The target was a DUF1905 domain-containing protein from Actinomycetes, possibly a single domain of a longer chain.

Target sequence: MSSQEFEFTAEVWQAPAGTWHFVALPEPVADEIADRHPRSGPGFGAVPVTVTVGGTTWSTSLFPDKARGTYVLPMKKPVLRAEGLEAGDRAGVRLRTGR

The starting design was a 94-residue minibinder with three helices: DREIRRIKRLIEDAFDDFFDSVDEINDIKDEKARERAMRALQRRMRRKVRVIRRLIRKNARKVSRALIAMFNFVENLFNDVFDLFEEAVRRANQ

Here is the predicted structure of the unmutated complex.
Amino acid sequence: MSSQEFEFTAEVWQAPAGTWHFVALPEPVADEIADRHPRSGPGFGAVPVTVTVGGTTWSTSLFPDKARGTYVLPMKKPVLRAEGLEAGDRAGVRLRTGR
Amino acid sequence: DREIRRIKRLIEDAFDDFFDSVDEINDIKDEKARERAMRALQRRMRRKVRVIRRLIRKNARKVSRALIAMFNFVENLFNDVFDLFEEAVRRANQ
């Protein structure tokens, strides 16, 4: 499986009434990932990634969100706290597929 | 209210279970084992959603719009993932 790196900015948002936060990938980035990882996506539905925001790097998965027409990236509470981010802020994201 | 707090906890637990499980499944190297694990996860999530939906209906007069939105968000995320999973399995069998 080949890996690819992507960089973008996106707004942090909070799921309705939940404690979970996400960023949505810009559509061009999501389209590229879907085109390049249909086989890694086949059978799983989620795309494993390694993510860097500011000084924090962690592993997670991208989840499809048909309503938004893209993937959503979970932003866990320790990451938000370490980077001083909250809902409404824009985060600079670097992610690598193929972990 | 105990029942409302219980429903909220069940929704949170289902999402956390799903989250952790997808990460574990994505690390499985054998494709057939990954598929079996995803099908098992799908069955487990369907059971959890069914229990939660029943509790929401039983307590409909007390359940807030916010709690319904929370449940709908979680259910839609599950469905979106499993829809892509099923599509991927069909393509691989062609």

The target's site centred on strands bearing W13, F22, F63, P64 and P74. Around this hydrophobic surface lay a loop from A15 to W20, a glycine-rich loop carrying F44, and polar residues including S61, D65, K66 and R99. The binder met it mainly through helices 1 and 3, with helix 2 reaching target F44. All structures and binding effects described here were computed, not measured. Mutations always refer to the binder, and each variant was compared with the baseline, the best design up to that point.

## Variant 1: L77M

Once L77M was in the sequence, predicted affinity was higher. The leucine, on helix 3, had rested against target F63, and methionine kept that contact while also reaching target F22. Its longer, more flexible side chain probably fitted the two aromatic rings better. Elsewhere, binder E35 gained contact with target F44. This variant became the baseline.

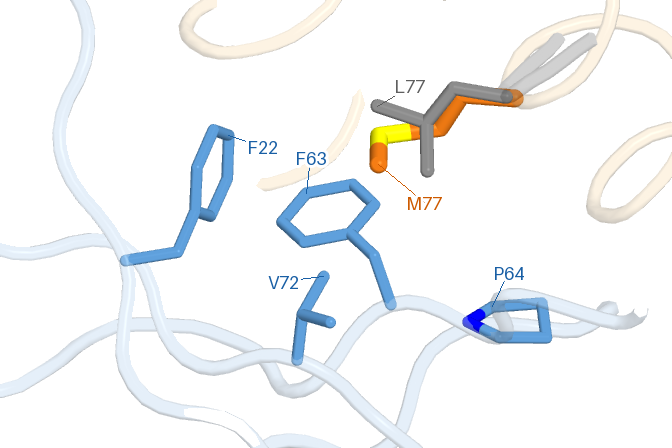
L77M, with the old side chain in gray, the new one in orange, and target F22, F63, P64 and V72 in blue. In every panel, a dashed line is a polar contact in that particular model; the text follows the consensus of the predictions, so the two can differ.

## Variant 2: E12D+E35K+D80E

The predicted effect of E12D+E35K+D80E on affinity was detrimental. Binder residue 12, on helix 1, moved from target W20 to a hydrogen bond with T19, and residue 35, on helix 2, left target F44. On helix 3, residue 80 traded a hydrogen bond to the backbone of target K66 for a salt bridge with that lysine. Binder M70 and V74 also lost target W20, although D16 and F19 gained it. No single mutation could be blamed, and none was kept.

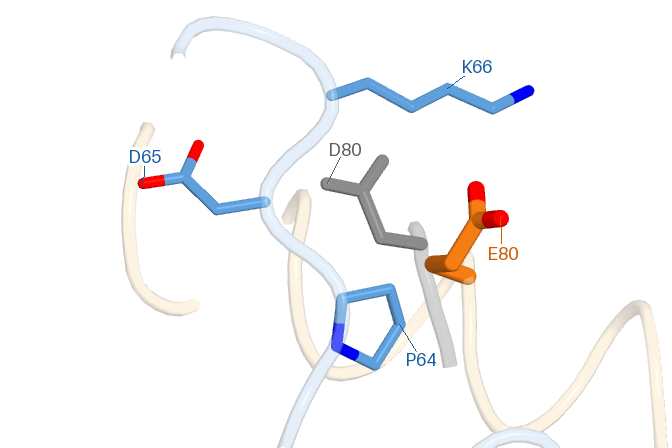
D80E beside target P64, D65 and K66.

## Variant 3: F73Y

Consider F73Y, which tended to worsen modelled binding. On helix 3, the phenylalanine had lain against target W13, A15, P16 and F22, and tyrosine kept all but F22. The added hydroxyl may have been awkward to bury in this nonpolar patch, where it found no hydrogen-bond partner. Binder F73 stayed.

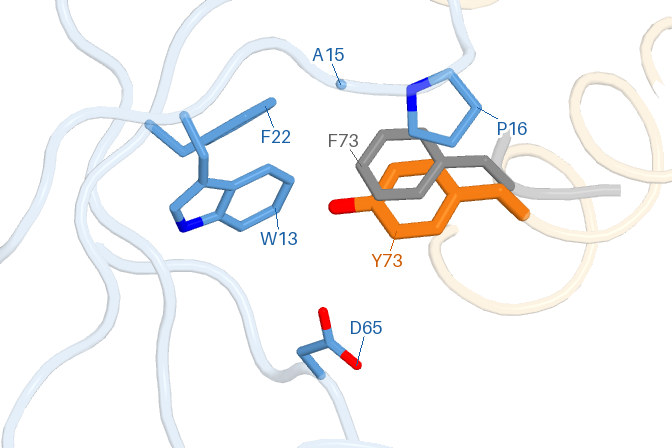
F73Y among target W13, A15, P16, F22 and D65.

## Variant 4: I11F

With I11F in place, computed affinity was lower. The isoleucine on helix 1 had only grazed target W20, and the larger ring made no lasting contact with the target. Other contacts shifted, with binder V74 losing target W20 and binder E35 losing target F44, so the bulk may have disturbed how the helices sat. The mutation was dropped.

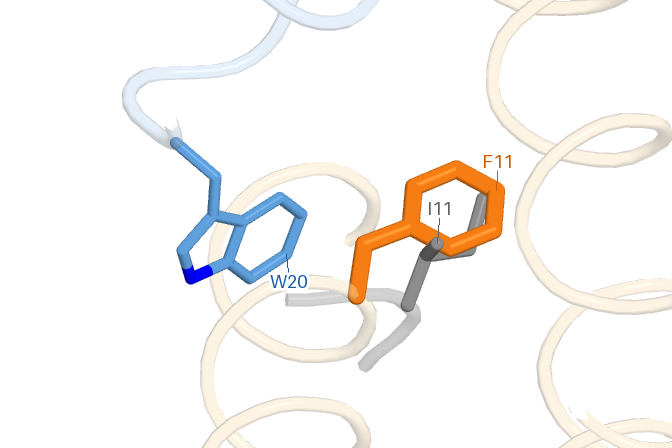
I11F near target W20.

## Variant 5: F15H

Little effect on affinity was expected from F15H. The helix 1 phenylalanine had touched target W20 and F22, whereas histidine lost F22 but stayed against W20 and hydrogen-bonded to it. The polar gain may have offset the lost packing. The baseline kept F15.

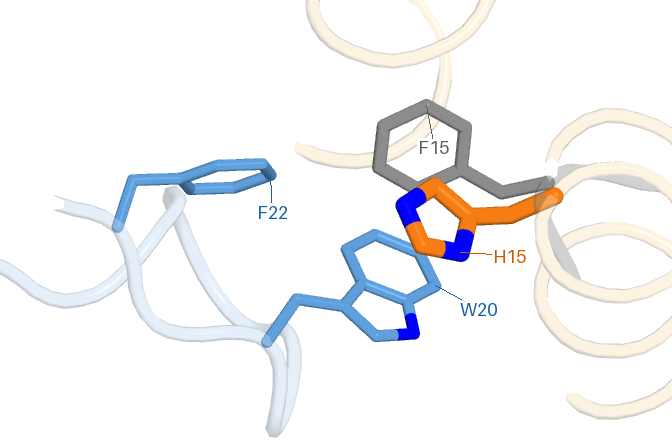
F15H with target W20 and F22.

## Variant 6: F15V+D27Y+M70F

Next came F15V+D27Y+M70F, which greatly worsened predicted binding. On helix 1, the smaller valine no longer reached target F22, and tyrosine gave up the salt bridge from binder D27 to target R99. On helix 3, residue 70 left target W20 and lay along the loop from A15 to G18. Lost packing and lost charge pairing could both have contributed, and the set was discarded.

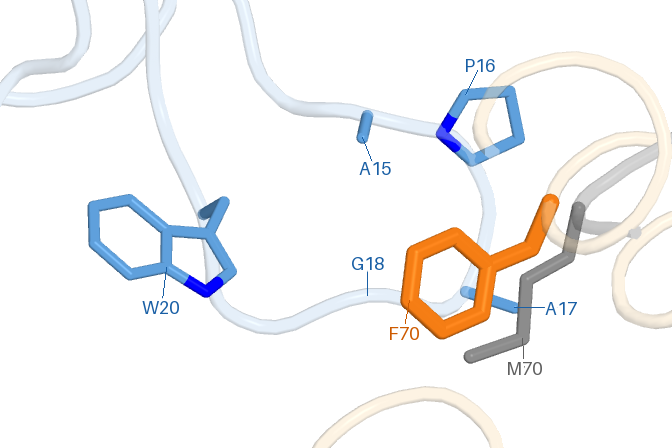
M70F with target A15, P16, A17, G18 and W20.

## Variant 7: R34N+M70E+E87L

Once R34N+M70E+E87L was introduced, predicted affinity was about unchanged. Binder E70 formed hydrogen bonds to the backbone of target A17, G18 and T19 and to the T19 side chain. However, shortening binder R34 on helix 2 removed its packing against target P42 and F44, and binder L87 on helix 3 found no steady partner. A gain at one loop may have cancelled a loss at the other. The baseline stood.

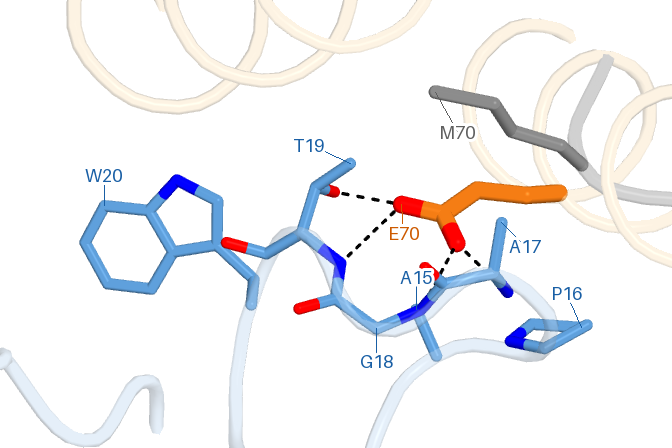
M70E at the target loop from A15 to W20.

## Variant 8: E12K+A66E+M70E

The computed effect of E12K+A66E+M70E on affinity was beneficial. Binder M70 had offered only packing against target A17 and W20, while glutamate again hydrogen-bonded to the backbone from A17 to T19 and to the T19 hydroxyl. A carboxylate suits such a loop because it can accept bonds from several consecutive amides.

Binder residue 12 moved from target W20 to T19, residue 66 on helix 3 still only brushed the loop, and binder K8 gained a hydrogen bond to the backbone of target A17. The glutamate network was a plausible contributor, though this variant did not isolate it. All three mutations joined the baseline.

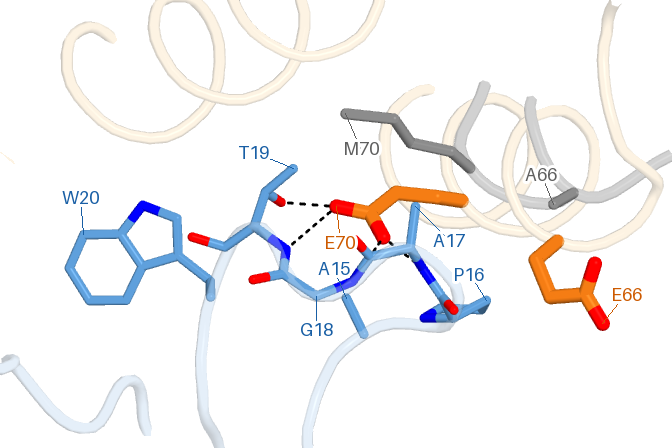
M70E and A66E alongside target residues A15 through W20.

## Variant 9: F19M

Consider F19M, which tended to weaken predicted binding. The helix 1 ring had spanned target W20, F22, F63 and P74, but methionine reached only F63 and P74. The slimmer side chain probably covered this broad hydrophobic surface less fully. The baseline was left as it was.

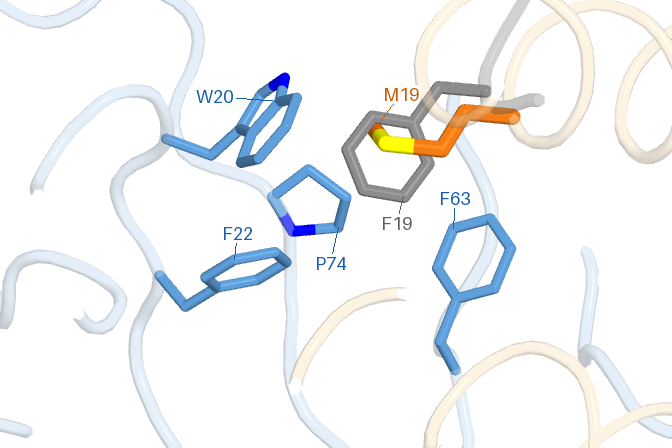
F19M with target W20, F22, F63 and P74.

## Variant 10: E70T

With E70T in the sequence, modelled affinity was far lower. Threonine touched only target A17 and made none of the glutamate's hydrogen bonds. Binder K8, K12 and D16 also lost contacts with the same target loop. This single mutation showed how much the baseline depended on E70, presumably for both its reach and its carboxylate. The glutamate was retained.

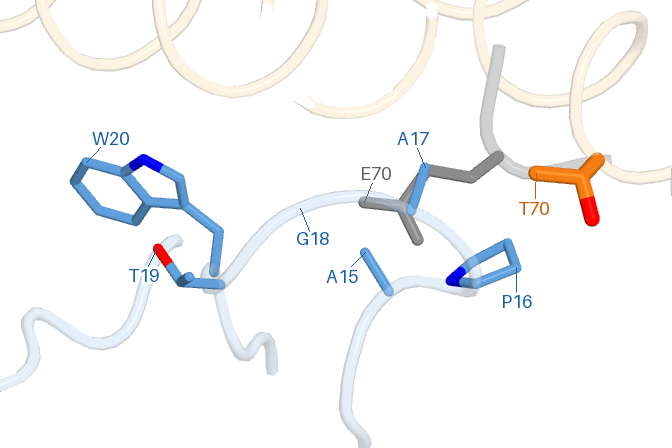
E70T at the target loop from A15 to W20.

## Variant 11: E66L+L84N+E87W

No clear effect on affinity was expected from E66L+L84N+E87W, all on helix 3. Binder L66 settled against target P16, and binder W87 reached target R39 and S40. The asparagine gave up leucine's contact with target P64 but touched R39 and hydrogen-bonded to K66. The contacts did not explain why these additions brought no net gain, and the set was not carried forward.

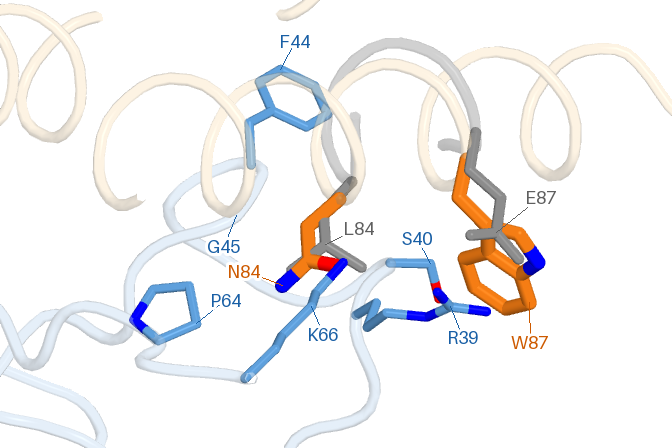
L84N and E87W with target R39, S40, F44, G45, P64 and K66.

## Variant 12: F19M+N26L+F78M

Then came F19M+N26L+F78M, which improved predicted binding. On helix 1, N26 had touched target P48 and hydrogen-bonded to S61 and the G43 backbone, whereas leucine lay against target G43 and A46. Binder M19 kept only target F63, and residue 78 on helix 3 had no stable target contact before or after. Binder D20 gained a salt bridge to target K76, and binder D23 reached target T60.

Since F19M alone had been unfavorable, the gain presumably came from N26L, F78M or the combination, perhaps through repacking within the helical bundle. All three entered the baseline.

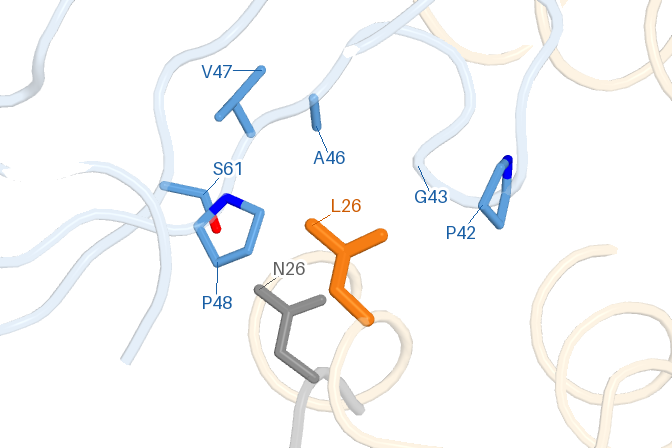
N26L among target P42, G43, A46, V47, P48 and S61.

## Variant 13: M19L+E66A+D80N

Once M19L+E66A+D80N was present, computed affinity was much lower. Binder L19 still touched target F63, while alanine at 66 loosened the contact with target A17. Asparagine at 80 removed a negative charge near target D65, but its hydrogen bond moved from the backbone of target K66 to that of P64. Binder R34 and R91 also lost target F44 and S40, respectively. These modest shifts did not readily explain so large a drop. The mutations were rejected.

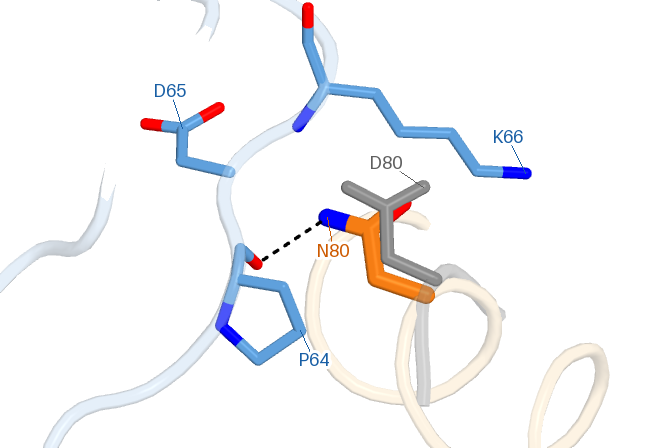
D80N beside target P64, D65 and K66.

## Variant 14: L26S

The predicted effect of L26S on affinity was roughly neutral. Serine exchanged leucine's contacts with target G43 and A46 for P42 and P48, and hydrogen-bonded to target R99. The position thus seemed able to use either a small polar group or a hydrophobic one. The baseline kept L26.

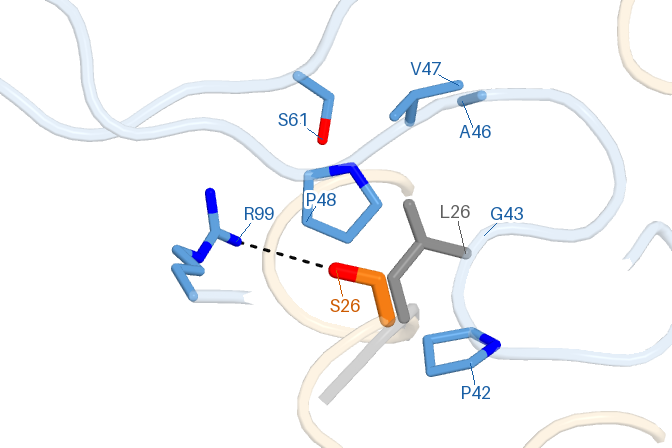
L26S with target P42, G43, A46, P48 and R99.

## Variant 15: E66I+D80W+L84W

Consider E66I+D80W+L84W, which sharply worsened modelled binding. Binder W80 lost the aspartate's backbone bond to target K66 and lay against F44, A46, F63 and P64. Binder W84 touched only target A46, where leucine had met R39, F44 and P64, and binder I66 came away from the target. The whole binder shifted, and its K12 and F15 left target W20. The two bulky rings may not have fitted the previous pose. Nothing was carried forward.

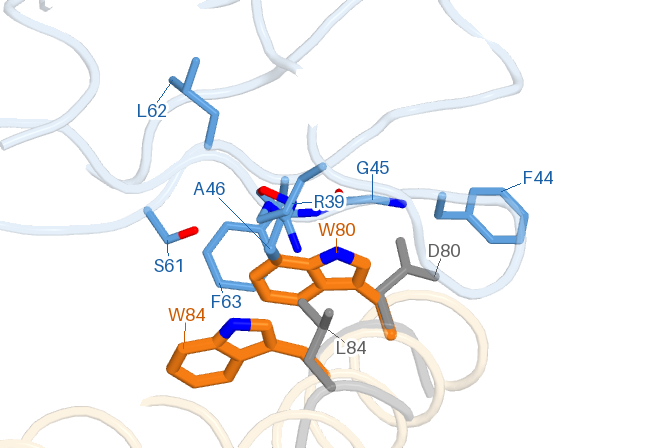
D80W and L84W, with the old binder laid onto the new pose, near target R39, F44, A46 and F63.

## Variant 16: A69V+E70D+M77Q

With A69V+E70D+M77Q on helix 3, predicted affinity was lower. Binder residue 69 still touched target P16. The shorter aspartate kept hydrogen bonds to the target's A17 backbone and T19 side chain but missed the G18 and T19 backbone. Glutamine at 77 replaced packing against target F63, D65 and V72 with a hydrogen bond to D65. Either the reduced reach or the lost hydrophobic contact could have been responsible, and the baseline stood.

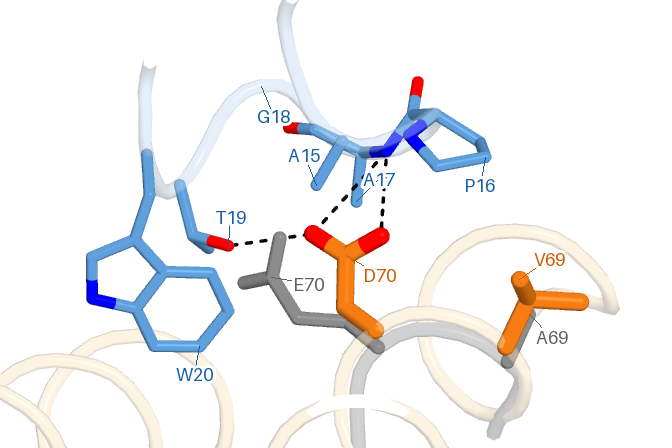
E70D and A69V at the target loop from A15 to W20.

## The final design

The best design overall was variant 12, which carried E12K+F19M+N26L+A66E+M70E+L77M+F78M relative to the start. It was predicted to bind far better than the starting design, and its interface was modelled with confidence.

Final sequence: DREIRRIKRLIKDAFDDFMDSVDEILDIKDEKARERAMRALQRRMRRKVRVIRRLIRKNARKVSRELIAEFNFVENMMNDVFDLFEEAVRRANQ

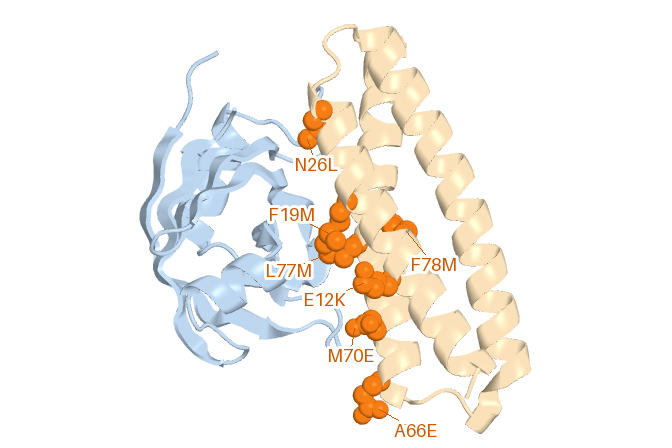
The final complex, with the target in pale blue, the binder in pale orange, and side chains that differ from the start as orange spheres.

## What the target wanted from a binder

The predictions favored hydrophobic packing over the target's strands, together with a polar anchor in its A15 to W20 loop. That anchor was glutamate at binder position 70, long enough to bond with successive backbone amides. On the aromatic surface, single mutations favored phenylalanine over tyrosine at binder 73 and methionine over leucine at 77. Position 15 accepted either phenylalanine or histidine against target W20. Position 19 preferred phenylalanine when changed alone, so the final methionine should not be read as an improvement in itself.

At the rim, binder D23 and D27 paired with target R99, while binder R34, M38, L84 and F85 gathered around target F44. Binder position 26 accepted leucine or serine. Every variant that replaced binder D80 had weaker predicted binding, which made aspartate the safer choice despite nearby target D65, although it was never changed alone.

The predictions argued against shortening binder E70, adding a hydroxyl at 73 or placing phenylalanine at 11. Less directly, from combined mutations, they also discouraged a small residue at 15, losing the acid at 27, a polar residue at 77 and paired tryptophans at 80 and 84.